# Shaping a minibinder against heme oxygenase

The target is a biliverdin-producing heme oxygenase: MTAEAVLAEPSRAMRLRLGTHATHEKLDKRIMSADPFGGLDRYATFLRVQHALHSRVDRYYLDPRLEALLPGLSTRRRLDSVLKDFEDVSGELPVPAVEADEPVDVPTALGWLYVVEGSNLGAAILLKTATKTLGLSETFGARHLAGHADGRALHWRNFTAALDAVSLQPEEDERAIEGARQAFAFVYDLVEREMPRA

The starting design is an 84-residue minibinder: SSKRISRKDFLKFLKKLLKGQDDVDLEDAMQLMGDSDDFTEDQLIRIAADFANILQQLEGTYPGAEKLAERFKKAFIKFLKEQQ

Predicted complex (target, then binder):
């Protein structure tokens, strides 16, 4: 297969990106309009959003079926780091999230996980900003933005390779794309409630 | 049997391409390359595809990353032809 053909090949990860690109851009612009690194008060509102998101998805990281499809998934959990960061910044733990009790739909969950895992690449830039502007670090206030010991690039590539290898029917792939859209909409709604524009 | 492309030559290509792109970490490409000292053409094409995907994912936090990914793909195809 030629270099041109390989570089143009539509993987599942690529289809997820294309199906959510506009929603992703809208969310990123909205988050930045709140100036989340403009002070610890604003950063605390960002941490409330991160806490709600990571609480919402934590059951996926612990689901045995998803672990079987995505080896090492449980080691990717960031909820504990978010809780410690929240306590560092606020001096208290956040109000516990309400647990979801609906059955896990595997294709939908794959879409949510794509969104959460994809955010880890941009977290490198956010960590630099948090350090520079707020004095935070991987051991205080910004643990959940830290990279993986193997590196962010390899960590992402291994996730997308596993994701692409999952056997899904066409309608299940559509549910994965819709799951990713739901994840972006969930976060957008949280940002609207928690993060006032600067 | 196939011509192999050195790690050093590919890194030189990447450093030239990424000059002035302070938020794009060359370390990401190095992680994808692993410990190998050289690569078949097919191995390097896959590494390039993975790196282009990473650039595309950065667009939200690094404006212009998607355009950089397109420049990278074009420059990479030219780089491969120069190795022949």
């Amino acid at each position: 297969m030629t270099a041109e053909a390989v570089l143009a090949e539509p993987s599942r990860a690529m289809r997820l990106r294309l199906g959510t690109h506009a929603t992703h851009e809208k969310l990123d612009k909205r988050i930045m309009s709140a100036d989340p690194f403009g002070g610890l008060d604003r950063y605390a509102t960002f941490l409330r959003v991160q806490h709600a998101l990571h609480s919402r998805v934590d059951r996926y990281y612990l689901d045995p079926r998803l672990e079987a499809l995505l080896p090492g998934l449980s080691t990717r959990r960031r909820l504990d780091s978010v809780l410690k960061d929240f306590e560092d910044v606020s001096g208290e733990l956040p109000v516990p999230a309400v647990e979801a009790d609906e059955p896990v739909d595997v294709p939908t969950a794959l879409g949510w996980l794509y969104v959460v895992e994809g955010s880890n690449l941009g977290a490198a830039i956010l960590l630099k900003t948090a350090t520079k502007t707020l004095g935070l670090s991987e051991t205080f206030g910004a643990r959940h933005l830290a990279g993986h010991a193997d590196g962010r690039a390899l960590h992402w590539r291994n996730f997308t390779a596993a994701l692409d290898a999952v056997s899904l029917q066409p309608e299940e792939d559509e549910r994965a794309i819709e799951g990713a859209r739901q994840a972006f909409a969930f976060v957008y709604d949280l940002v609207e409630r928690e993060m006032p524009r600067a | 049997s196939s011509k192999r492309i050195s790690r050093k030559d590919f890194l030189k290509f990447l450093k030239k391409l990424l000059k002035g792109q302070d938020d794009v970490d060359l370390e990401d490409a190095m992680q994808l390359m692993g410990d190998s000292d050289d690569f078949t053409e097919d191995q390097l094409i896959r590494i390039a595809a993975d790196f282009a995907n990473i650039l595309q994912q950065l667009e939200g936090t690094y404006p212009g990353a998607e355009k950089l990914a397109e420049r990278f793909k074009k420059a990479f195809i030219k780089f491969l032809k120069e190795q022949q």

The site is mostly helical. The target offers nonpolar surface around Leu121, Ala153 and Trp156, with Tyr114, Arg17 and Arg157 nearby, and another patch at Val6 and Leu7. All structures and outcomes here are computed rather than measured, by predicting each complex and assessing its interface. Each step mutates the running best and is compared with it.

## Along the binder's third and fourth helices

What happens when E66D and I77K are made together? Binder Glu66 forms a salt bridge with target Arg17 and touches His21, while binder Ile77 rests on target Glu4 and Leu7. Predicted binding is reduced. Lys77 pairs with Glu4 but leaves Leu7, and Asp66 loses both partners and sits near the target's like-charged Glu25. These costs may outweigh the gains, which include a bridge from binder Glu59 to Arg17.

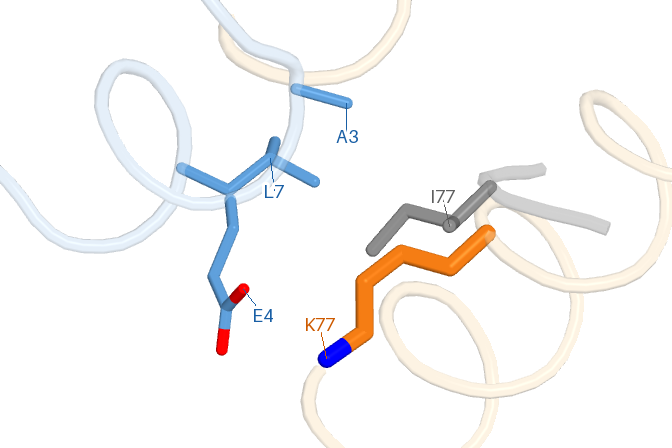
I77K beside target Ala3, Glu4 and Leu7, with the old side chain gray, the new one orange and target residues blue. These views use one predicted model apiece and draw its polar contacts as dashes; a bond that most other predictions lack is treated as absent in the text.

How does G60R fare, at a binder glycine that only grazes target Asp28? It is strongly disfavored by the calculation, and no reliable pose emerges. Glycine has no side chain, so there may simply be no room for arginine.

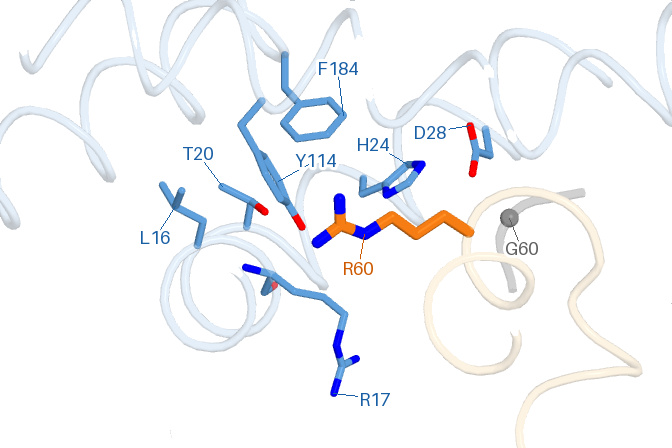
G60R laid onto the earlier pose, near target Arg17, His24, Asp28 and Tyr114.

Binder Ala49 scarcely reaches target Val6 and Leu7, so what does the larger side chain of A49L do? It is predicted to be damaging. Binder Leu49 and Phe76 now touch Leu7, while binder Lys73 lets go of it. The added bulk seems to rearrange the packing without improving it.

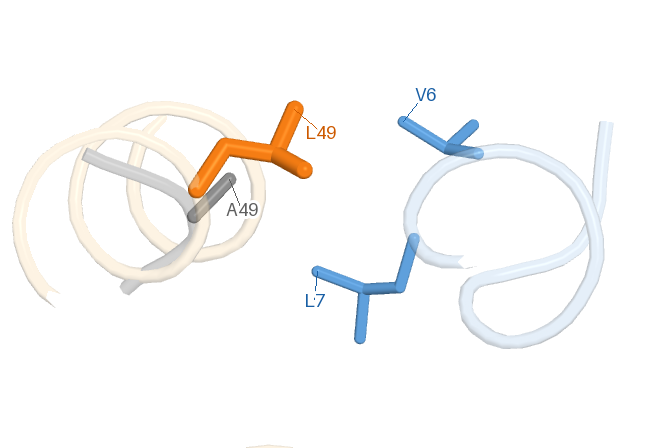
A49L next to target Val6 and Leu7.

## Around target Leu121, Ala153 and Arg157

What if L58N replaces the binder leucine lying against target Leu121? Predicted binding is greatly reduced, and the binder cannot be placed with confidence. A polar amide is probably a poor partner for this hydrocarbon surface.

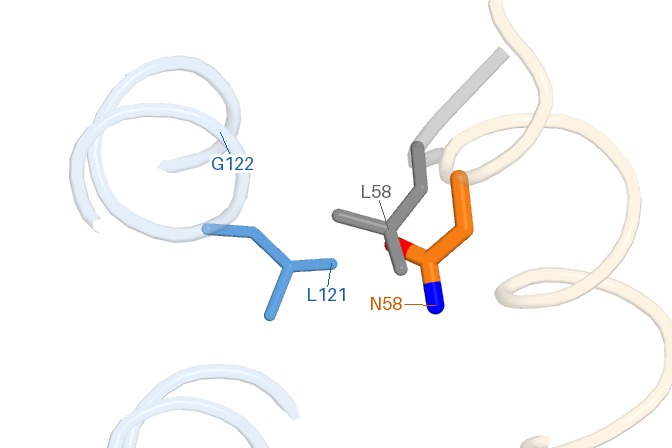
L58N with target Leu121 and Gly122.

What comes of exchanging two binder glutamines, through Q31L and Q57Y? Gln31 touches target Gly151 and Ala153 and hydrogen-bonds to the backbone of Arg152 and Ala153. Gln57 hydrogen-bonds to target Tyr114 and lies against Leu121 and Trp156. The calculation strongly disfavors the pair, leaving the pose uncertain. Leucine's side chain cannot make those bonds and tyrosine may be too bulky, but either mutation could be responsible.

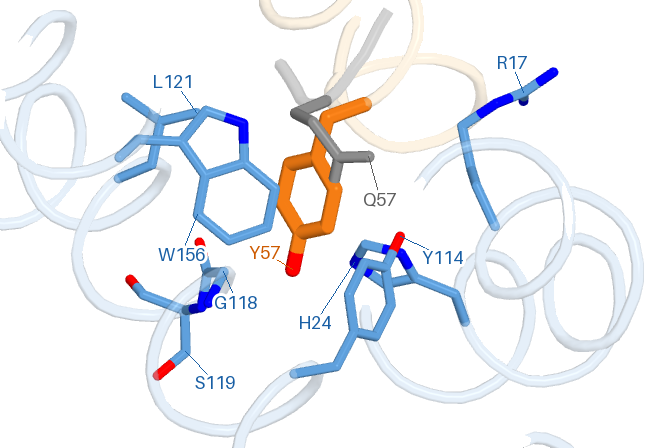
Q57Y among target Arg17, Tyr114, Leu121 and Trp156.

How much do L32I and A48S matter, when binder Leu32 contacts target Ala153 and Arg157, and binder Ala48 just brushes target Leu7? Together they are predicted to be very damaging. Ile32 keeps Ala153 but loses Arg157, and Ser48 remains marginal. Isoleucine's earlier branching may spoil the fit, though the contacts hardly explain so large an effect.

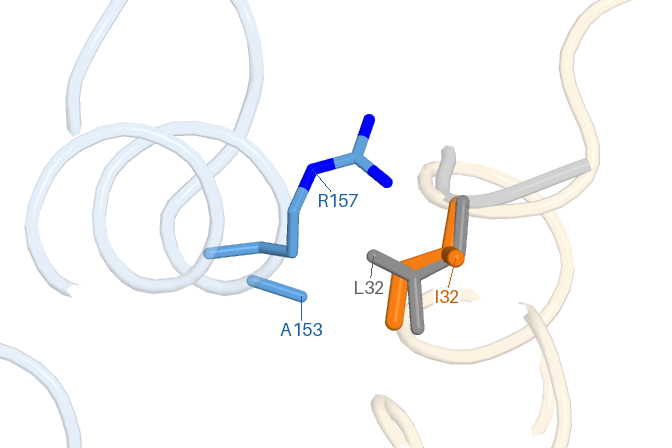
L32I beside target Ala153 and Arg157.

What about two tyrosines, I45Y and D50Y? Binder Ile45 sits on target Ala3 and Val6, and binder Asp50 lies against target Arg157 in a salt bridge. Predicted binding is sharply reduced, with no dependable pose. The lost charge, or crowding by either ring, could be the cause.

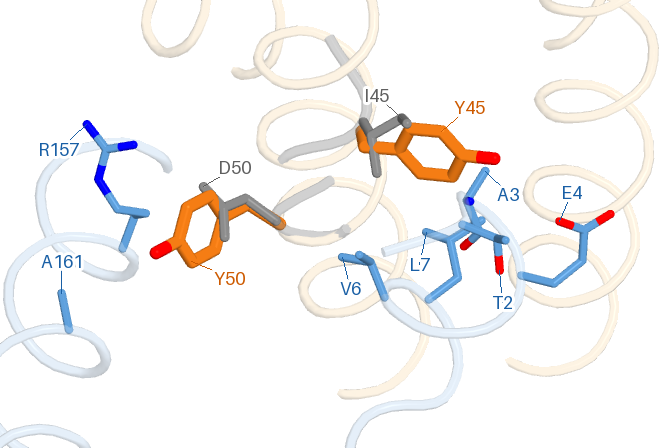
D50Y and I45Y laid onto the earlier pose, near target Ala3, Val6, Leu7 and Arg157.

And if D50Q alone gives target Arg157 a neutral neighbor in place of the aspartate? This step is heavily disfavored by the calculation. Binder Gln50 still touches the arginine but forms no salt bridge, which suggests that the negative charge is what counts.

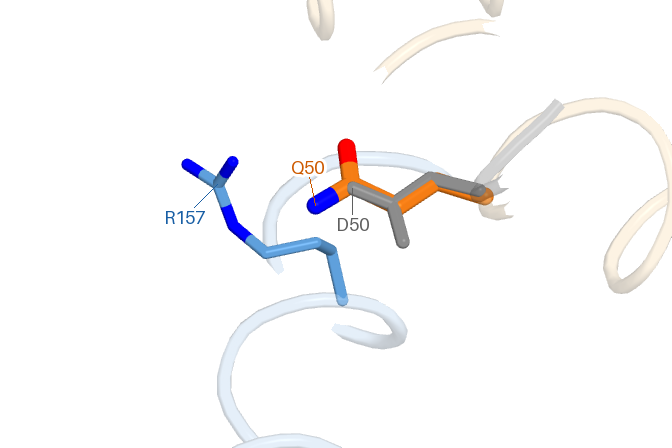
D50Q facing target Arg157.

Binder Ile54 nestles against target Leu121 and Ala153, so how is I54E received? It is predicted to be severely damaging, and no trustworthy pose results. Burying a carboxylate against nonpolar residues probably strips away its water without compensation. The starting design is still the running best.

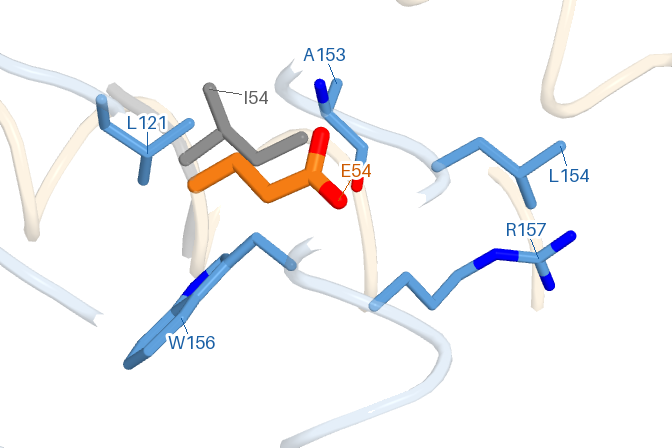
I54E amid target Leu121, Ala153, Trp156 and Arg157.

What does D28F do, where the binder's Asp28 touches target Ala153? Predicted binding is improved, and Phe28 joins the running best. The ring reaches target Leu121 and Arg152 as well as Ala153, plausibly covering nonpolar surface that aspartate could not. Elsewhere, binder Asp22 gains a salt bridge with target Lys128, and binder Val24 meets target Ile125.

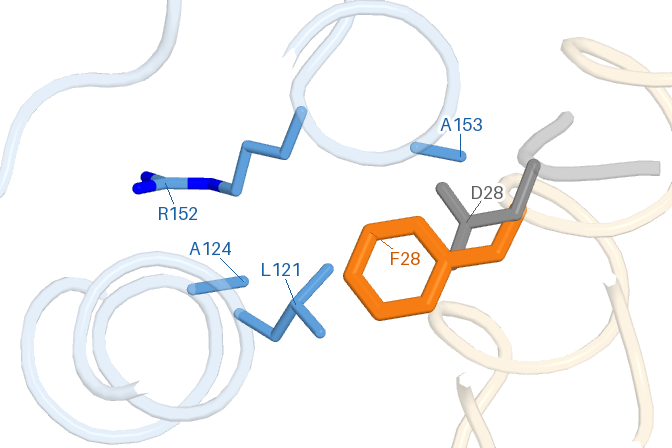
D28F with target Leu121, Ala124, Arg152 and Ala153.

## Between target Arg17 and Trp156

What follows from M30R with N53F? Binder Met30 has no lasting target contact, while binder Asn53 hydrogen-bonds to target Trp156. The pair is favored by the calculation, and both mutations are carried forward. Phe53 trades the hydrogen bond for packing against target Ala13, Met14, Arg17 and Trp156, while Arg30 finds no steady partner. The ring is the likelier source of the gain, although this step does not isolate it.

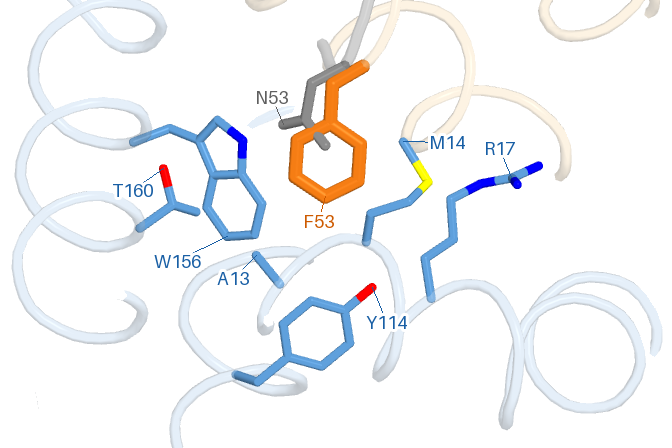
N53F among target Ala13, Met14, Arg17 and Trp156.

Binder Gln56 leans on target Arg17, so does making it an acid with Q56E change anything? Predicted binding is essentially unchanged, and the running best keeps Gln56. Glu56 touches Arg17 without forming a salt bridge, and the bridge from binder Arg46 to target Glu9 disappears. Neighboring opposite charges do not necessarily pair.

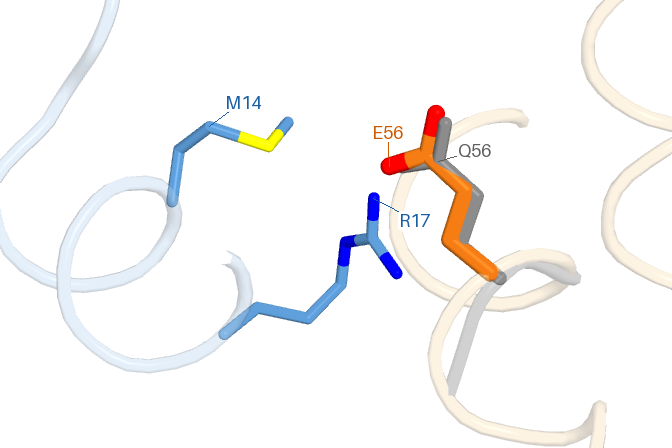
Q56E near target Met14 and Arg17.

How do F28A and Q57R fare together? Binder Phe28 covers target Leu121, Arg152 and Ala153, and binder Gln57 engages target Tyr114, Leu121 and Trp156. The combination is predicted to be highly damaging. The binder adopts a different pose, with Ala28 lacking any stable contact and Arg57 touching target Leu18. Removing the ring, adding a long charged side chain, or both may unseat it.

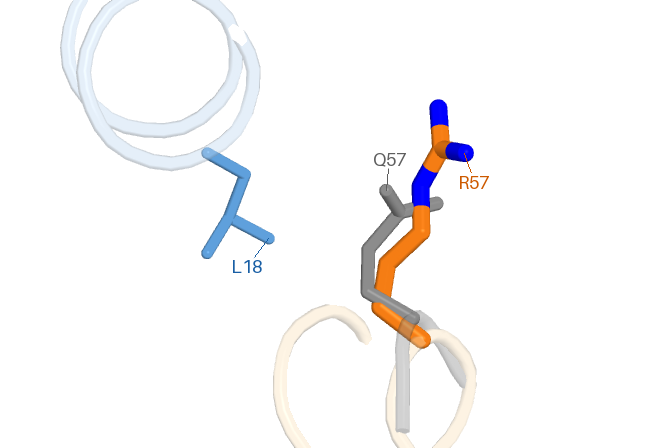
Q57R beside target Leu18, with the old binder laid onto the new pose.

What of F53Y with Q57I? Binder Phe53 contacts target Ala13, Met14, Arg17 and Trp156, while binder Gln57 bonds to target Tyr114 and touches Leu121 and Trp156. The calculation disfavors this step. Tyr53 keeps its neighbors and adds a hydrogen bond to the Ala13 backbone. Ile57 packs against Arg17, Leu121 and Trp156 but loses the Tyr114 bond, and binder Arg46 no longer bridges to target Glu9. Those losses may outweigh the new bond, though the mutations cannot be judged separately.

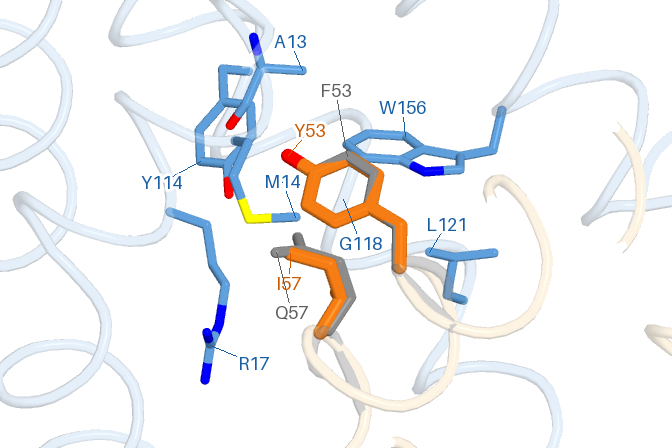
F53Y and Q57I with target Ala13, Arg17, Tyr114, Leu121 and Trp156.

What does Q57D do alone, shortening and charging the binder side chain that meets target Tyr114, Leu121 and Trp156? Predicted binding is greatly reduced. Asp57 retains the Tyr114 hydrogen bond but loses the other contacts, and binder Thr61 parts from target Ile125. The bond alone is apparently insufficient: glutamine's reach and neutrality probably matter too.

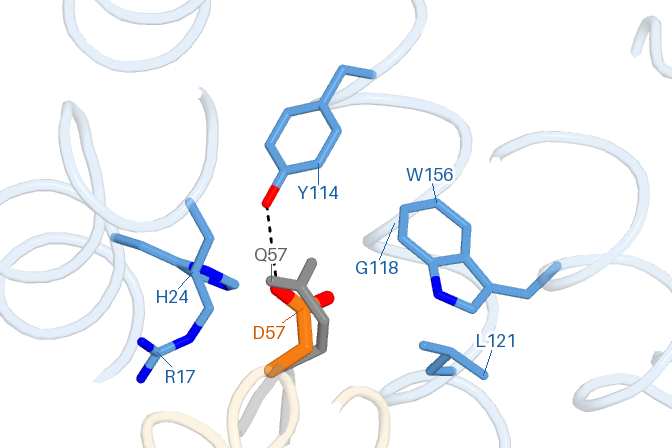
Q57D near target Tyr114, Leu121 and Trp156.

## The interface as a whole

The best design carries D28F, M30R and N53F. Its predicted binding is greatly improved over the start, and its interface is modelled with confidence.

Its sequence is: SSKRISRKDFLKFLKKLLKGQDDVDLEFARQLMGDSDDFTEDQLIRIAADFAFILQQLEGTYPGAEKLAERFKKAFIKFLKEQQ

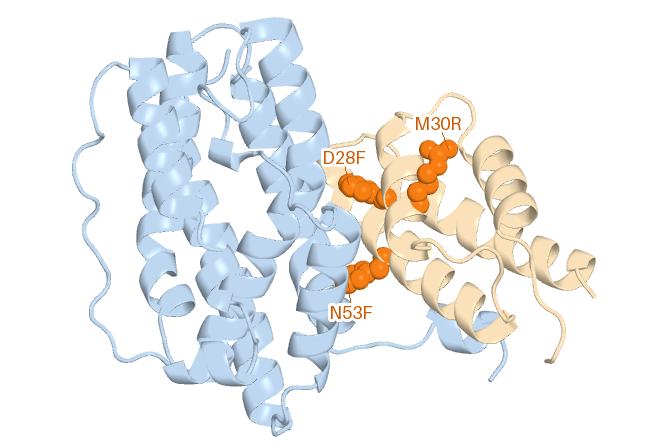
The final complex, with the target pale blue, the binder pale orange and the side chains from D28F, M30R and N53F as orange spheres.

The predictions favor a binder that covers target Leu121, Ala153 and Trp156 with nonpolar side chains. On the binder, that means an aromatic ring at 28 and probably at 53, aliphatic residues at 54 and 58, and probably leucine at 32. They also favor well-placed polar groups: binder Asp50 paired with target Arg157, and binder Gln57 both packing and bonding to target Tyr114. Binder Gln31, bonded to the target backbone, may be worth keeping too, though it is never changed alone.

The calculations argue against polar or charged replacements in the nonpolar core, neutralizing binder Asp50, and adding bulk at binder Gly60 or Ala49. At this site, an extra contact is no guarantee of better predicted binding, especially when it costs an existing one.